# Nanobody changes against dihydroneopterin aldolase

Target, dihydroneopterin aldolase from Pseudomonadota: MDIIFLREVRADTVIGVYDWERKAAQTIEIDLEIGIPSDTPCHSDDIGDTIHYGVVVERLRQSLEEQHFLLLEALAEHIAQMVREEFGAPWVRVAVTKLGILPGVKRVGVQIERGHRPN

Starting nanobody, numbered sequentially along the chain: EVQLVESGGGLVQPGGSLRLSCAASGSVFGIVYKAWYRQAPGKGRELVAGIWSNGKINYADSVKGRFTISRDNAKNTLYLQMNSLRPEDTAVYYCAFVKEIDGGDRYKFYWGQGTLVTVSS

Computed backbone of the complex, before any changes:
Amino acid sequence: MDIIFLREVRADTVIGVYDWERKAAQTIEIDLEIGIPSDTPCHSDDIGDTIHYGVVVERLRQSLEEQHFLLLEALAEHIAQMVREEFGAPWVRVAVTKLGILPGVKRVGVQIERGHRPN
Amino acid sequence: EVQLVESGGGLVQPGGSLRLSCAASGSVFGIVYKAWYRQAPGKGRELVAGIWSNGKINYADSVKGRFTISRDNAKNTLYLQMNSLRPEDTAVYYCAFVKEIDGGDRYKFYWGQGTLVTVSS
């Protein structure tokens, strides 16, 4: 199965449970891997037969401004669901990373995988 | 700039039908995607149905077989035929046009103001 990948996508959102996190947006990093059928885009060369990653990024940033989460796991789940349902992805891997929030730890995040990866 | 105006919402009983319309005005050059989204109270917007510029259509699983998206390019109008409506279809329905800008480097969503659909007995 072919994979579209997006690395280090920056988005601003309110995330976390601490008072200071509830009051202001943070910039987070998002990594996405999106599975597509290997023969569909190569056969048709049609924008409608592939996952349009530019539109994914715009929709992702917009949705995270509209809806905020307490837990990184919930935010990651939201992203996975949006990409699978709105863009028809059969499989996604989502990593969401906060930057520099723990002493001695530059990056803290979650990674989830959703959907069925056809072989 | 694109301006979108939705119409056709209202109150309907479960099992009923409604047809939504979205009239577009302004510069519609470079539109790559036209879609209906919906938003229930306390939730984010979710895709209902979309149609790409090449005519390919996708539907949310929750509406497949019940809703039909269509367009009239001569009138710059997008439609959503909603059949077999259920209480969980209650939401504000938004029309969206996605325009390719900056020579294909960026994309912009244009949104209408929304039309309320209420499905209740």

All structures and binding effects here, however plausible, are predictions rather than measurements.

## Ser53→Asp

Problem: True or false: Ser53→Asp, in CDR2, would cost the binder some of its binding.

Solution: True; a large loss is predicted. Ser53 only grazes the target's Ile47, and with aspartate there is no reliable binding pose. A charge may be unwelcome beside this hydrophobic residue. The starting design remains the template.

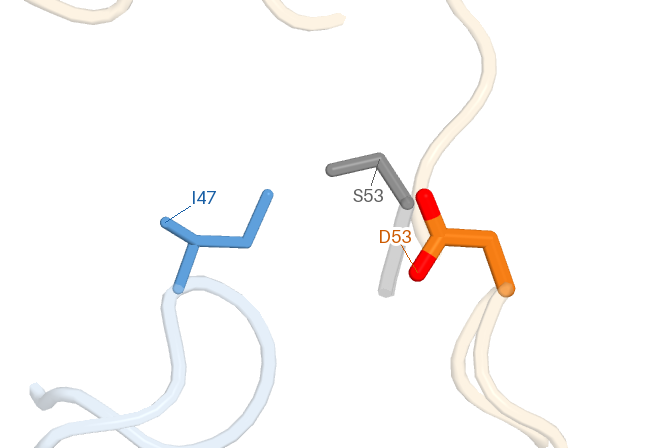
Ser53→Asp near Ile47, with the old side chain gray, the new one orange and target residues blue. Dashes in these pictures mark polar contacts in a single prediction; only those that persist from model to model count as bonds in the text.

## Asn58→Arg

Problem: Does Asn58→Arg, in CDR2, help or hurt?

Solution: It is predicted to help. Asn58 hydrogen-bonds to the backbone of the target's Glu86. Arginine bonds to the Glu85 backbone instead and packs against Phe87, while the binder's Tyr37 gains a hydrogen bond to Glu86. A long, positive side chain plausibly suits this acidic helix end. This variant becomes the template.

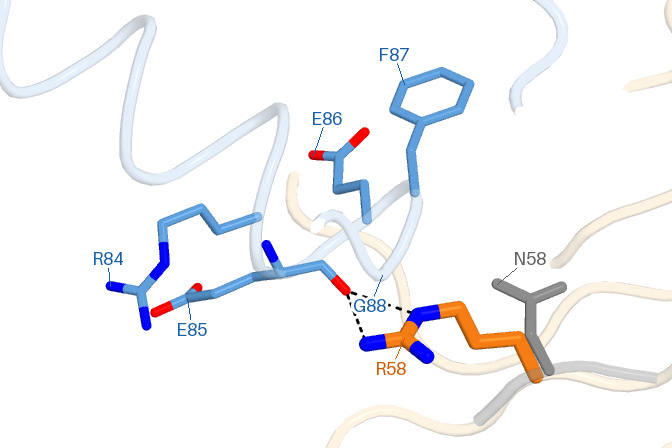
Asn58→Arg beside the target's Glu85, Glu86 and Phe87.

## Phe109→Arg

Problem: Could Phe109→Arg, in CDR3, give the binder a tighter hold?

Solution: No, the predicted hold is far looser. Phe109 lies against Val55, Glu58 and Arg59 on a target helix, whereas the variant finds no convincing pose. Losing the ring's packing probably matters, and Arg59 may repel the new charge.

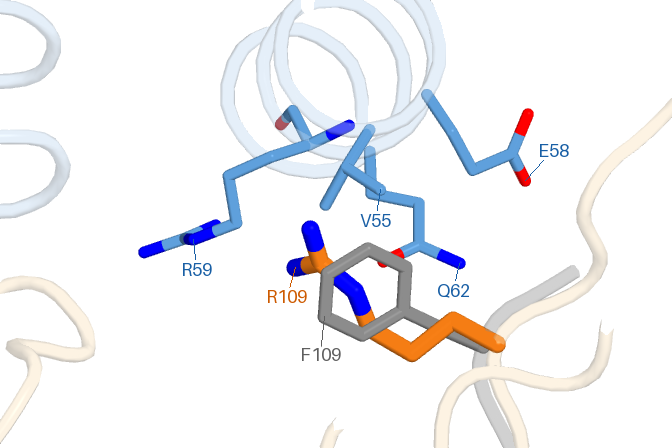
Phe109→Arg, overlaid on the template's pose, with the target's Val55, Glu58, Arg59 and Gln62.

## Tyr107→Arg

Problem: If we introduce Tyr107→Arg in CDR3, should we expect improvement?

Solution: No, expect a steep decline. Tyr107 rests on the target's Gly54 and Val55; with arginine, the binder's placement becomes uncertain. This small nonpolar patch seems poorly suited to a charged group.

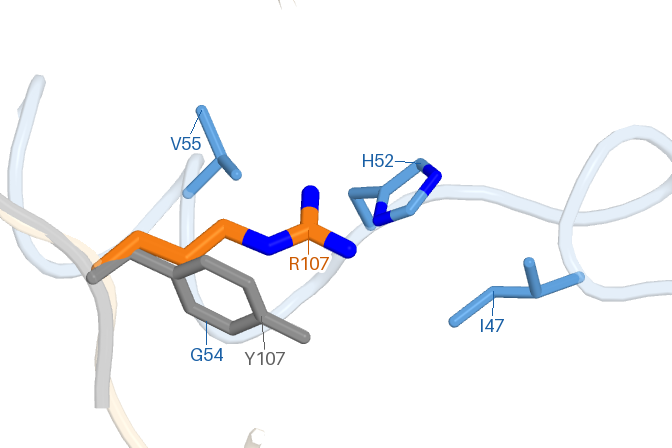
Tyr107→Arg, overlaid on the template's pose, with the target's His52, Gly54 and Val55.

## Arg58→Ser

Problem: Predict the consequence of Arg58→Ser for target engagement.

Solution: Much weaker engagement is predicted. Arginine's hydrogen bond to the target's Glu85 backbone and its packing on Phe87 both disappear, and serine makes no lasting contact. It is probably too short to reach the backbone that asparagine and arginine both use. Arg58 stays.

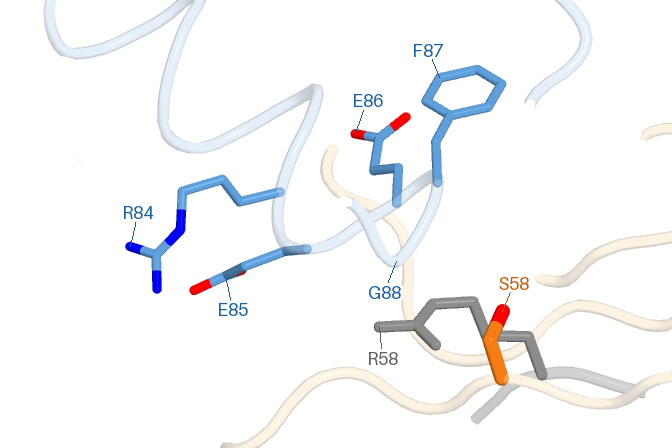
Arg58→Ser beside the target's Glu85, Glu86 and Phe87.

## Tyr107→Val

Problem: Does Tyr107→Val impair binding?

Solution: No, it improves predicted binding. Valine keeps tyrosine's packing on the target's Gly54 and Val55 and adds Glu58. Elsewhere, the binder's Glu100 gains a hydrogen bond to the target's His52, while its Tyr37 loses the one to Glu86. A compact hydrophobic group may sit more snugly against the helix. This variant becomes the template, carrying Asn58→Arg/Tyr107→Val.

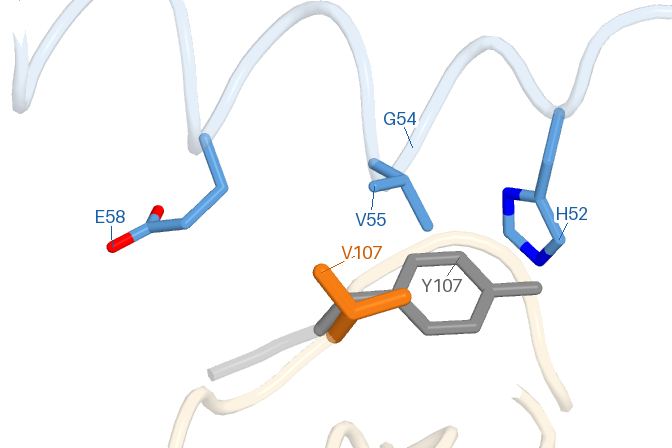
Tyr107→Val with the target's His52, Gly54, Val55 and Glu58.

## Phe109→Ile

Problem: True or false: Phe109→Ile would cost the binder some of its binding.

Solution: True, and the predicted loss is large. In this template, Phe109 covers the target's Val55, Glu58, Arg59 and Gln62. Isoleucine yields no dependable pose, suggesting that hydrophobicity is insufficient without the ring's broad, flat shape.

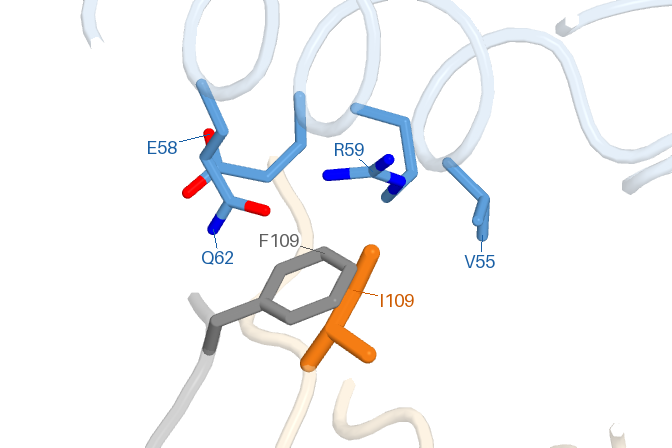
Phe109→Ile with the target's Val55, Glu58, Arg59 and Gln62.

## Phe109→Asp

Problem: Does Phe109→Asp help or hurt?

Solution: It hurts predicted binding badly, leaving no credible pose. Aspartate might in principle pair with the target's Arg59, but it gives up the ring's packing along the helix and would put a negative charge near the target's Glu58.

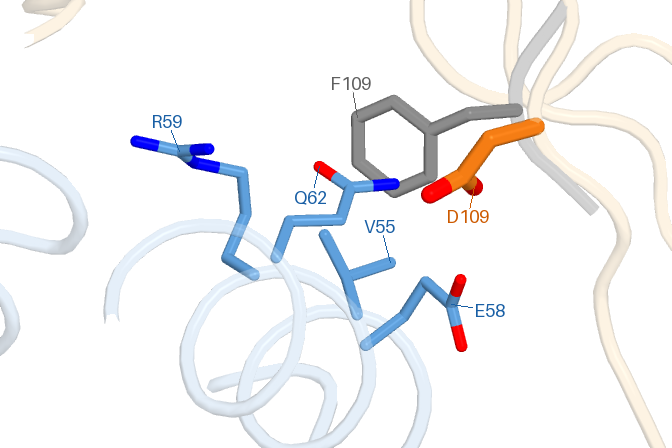
Phe109→Asp, overlaid on the template's pose, with the target's Val55, Glu58, Arg59 and Gln62.

## Val32→Ile

Problem: Could Val32→Ile, in CDR1, tighten the binder's hold?

Solution: No, the predicted hold stays similar. Valine just brushes the target's His52, and the slightly larger isoleucine packs against it. The added contact apparently contributes little, and the template keeps Val32.

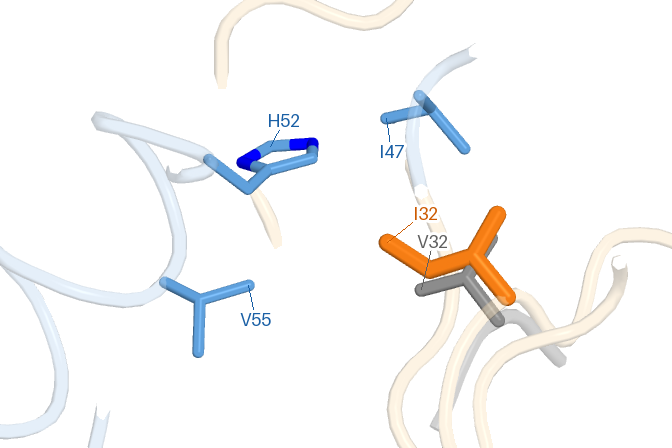
Val32→Ile with the target's Ile47, His52 and Val55.

## Val107→Leu

Problem: If we introduce Val107→Leu, should we expect improvement?

Solution: No, expect a decline. Leucine still touches the target's Gly54 and Val55 but trades Glu58 for His52. The binder also loses Glu100's hydrogen bond to His52 and Arg58's packing on Gly88. The longer side chain may nudge the binder out of its closer fit, so Val107 stays.

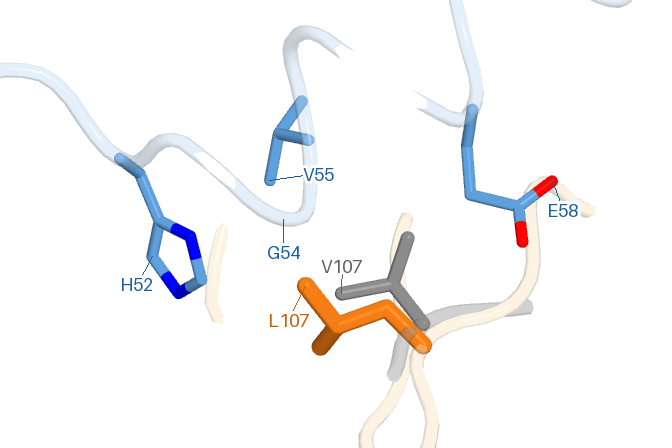
Val107→Leu with the target's His52, Gly54, Val55 and Glu58.

## Gly104→Lys

Problem: Predict the consequence of Gly104→Lys, in CDR3, for target engagement.

Solution: Predicted engagement is about the same. Both residues make only glancing contact with the target's His52, so lysine probably has room to point into solvent. The template keeps Gly104.

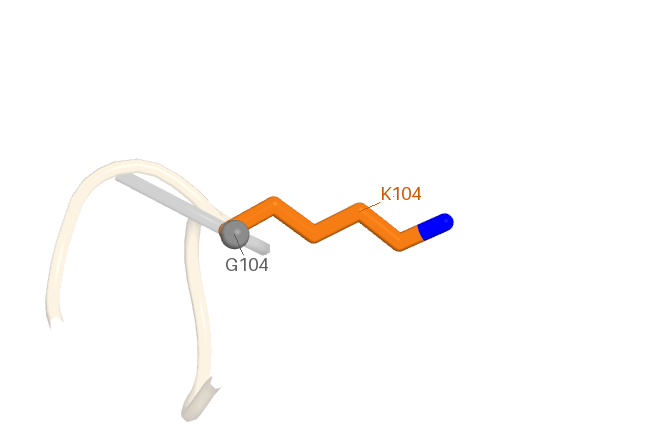
Gly104→Lys, with no target residue close enough to be drawn.

## Glu100→Gly

Problem: Does Glu100→Gly, in CDR3, impair binding?

Solution: No; predicted binding is left intact. The hydrogen bond to the target's His52 goes, and glycine makes no stable contact, while the binder's Asp105 gains packing on the target's Tyr53. Either the bond is worth little or the new contact compensates. The template keeps Glu100.

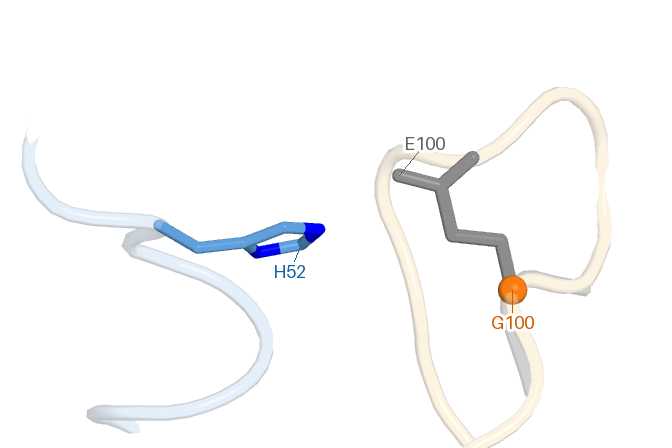
Glu100→Gly beside the target's His52.

## Phe109→Gln

Problem: True or false: Phe109→Gln would cost the binder some of its binding.

Solution: True; predicted binding falls sharply, with no trustworthy pose. Glutamine is neutral and can form hydrogen bonds, but its slender, polar side chain seems unable to replace the ring against the target's Val55, Glu58, Arg59 and Gln62.

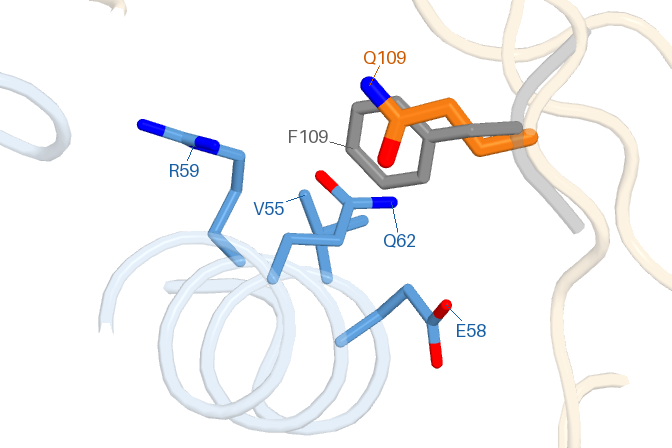
Phe109→Gln, overlaid on the template's pose, with the target's Val55, Glu58, Arg59 and Gln62.

## Phe109→Ala

Problem: Does Phe109→Ala help or hurt?

Solution: It is predicted to hurt greatly, and the pose is again unresolved. Alanine removes the ring without adding charge or bulk. Lost packing on the target helix is therefore the simplest explanation for all the results at this position.

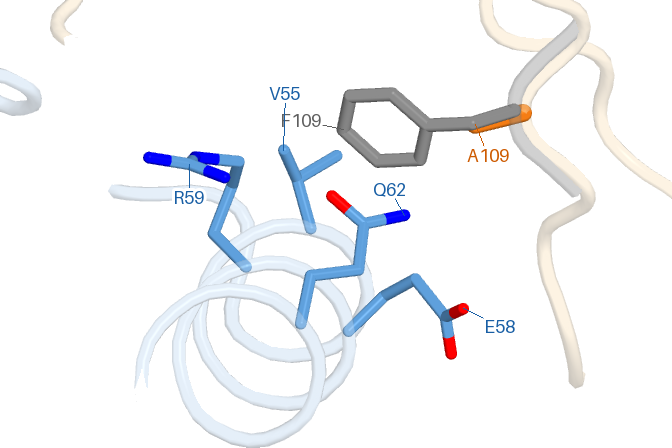
Phe109→Ala, overlaid on the template's pose, with the target's Val55, Glu58, Arg59 and Gln62.

## Arg58→His

Problem: Could Arg58→His give the binder a tighter hold?

Solution: No, a similar hold is predicted. Histidine keeps the hydrogen bond to the target's Glu85 backbone, adds one to the Glu86 backbone, and packs on Glu86 instead of Phe87 and Gly88. The binder's Leu47 also gains a backbone hydrogen bond with Glu86. Since histidine is usually neutral, reach and hydrogen bonding may matter more here than charge. The template keeps Arg58.

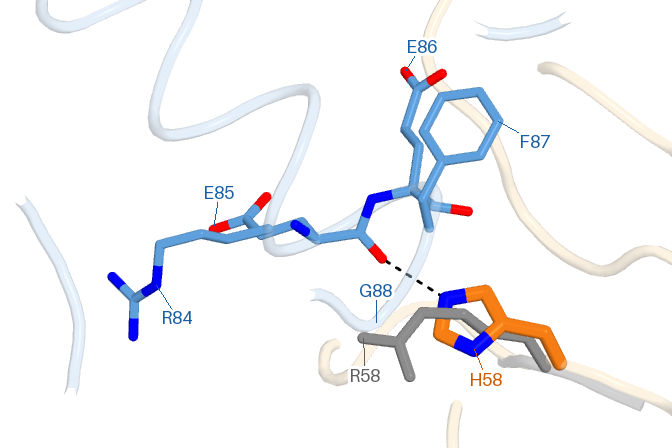
Arg58→His with the target's Glu85, Glu86, Phe87 and Gly88.

## Asp105→Glu

Problem: If we introduce Asp105→Glu in CDR3, should we expect improvement?

Solution: No, expect no meaningful change. Aspartate hydrogen-bonds to the target's Tyr53, whereas the longer glutamate has no consistent partner. The bond may add little because water competes for it. The template keeps Asp105.

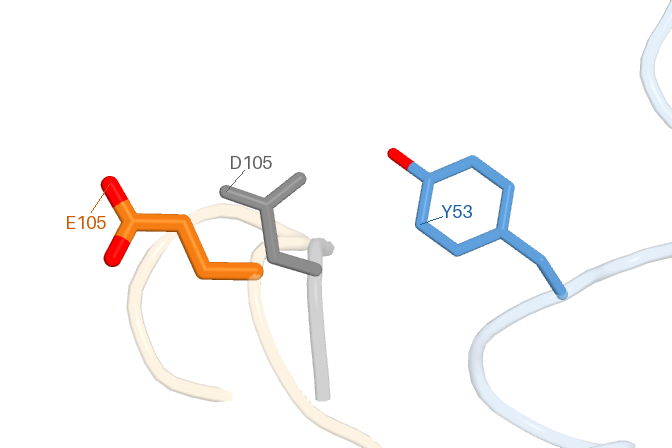
Asp105→Glu beside the target's Tyr53.

## The final design and what the target favors

The best design carries Asn58→Arg/Tyr107→Val. It is predicted to bind far better than the starting nanobody, with a confidently modelled interface.

Final sequence: EVQLVESGGGLVQPGGSLRLSCAASGSVFGIVYKAWYRQAPGKGRELVAGIWSNGKIRYADSVKGRFTISRDNAKNTLYLQMNSLRPEDTAVYYCAFVKEIDGGDRVKFYWGQGTLVTVSS

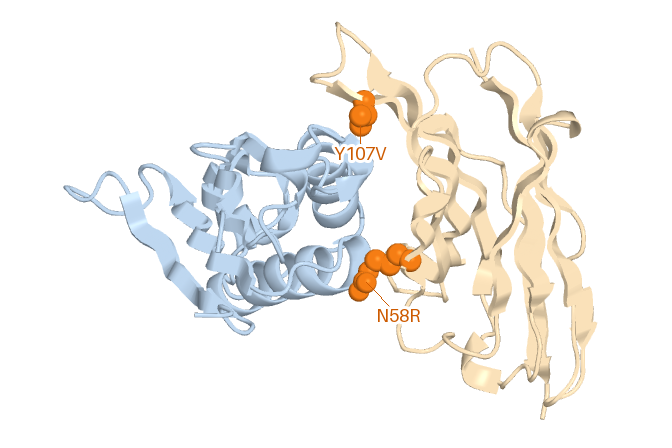
The whole final complex, with the target pale blue, the binder pale orange and the side chains of Asn58→Arg/Tyr107→Val as orange spheres.

The predictions favor close packing on the target helix that bears Gly54, Val55, Glu58, Arg59 and Gln62. Binder position 109 needs its phenylalanine, since all the replacements tried, none of them phenyl-bearing, are predicted to bind far worse. At position 107, compact valine is preferred to tyrosine or leucine.

At the target's Glu85 to Gly88, the predictions favor a side chain at binder position 58 that can hydrogen-bond to the backbone and also pack, as arginine and histidine do. The binder's Tyr37, Arg45, Leu47 and Trp52 make further contacts, including a salt bridge from Arg45 to the target's Glu66, but their importance is untested.

The changes tried at binder positions 32, 100, 104 and 105 make little predicted difference. The ones to avoid are aspartate at 53, serine at 58, arginine or leucine at 107, and removal of the ring at 109.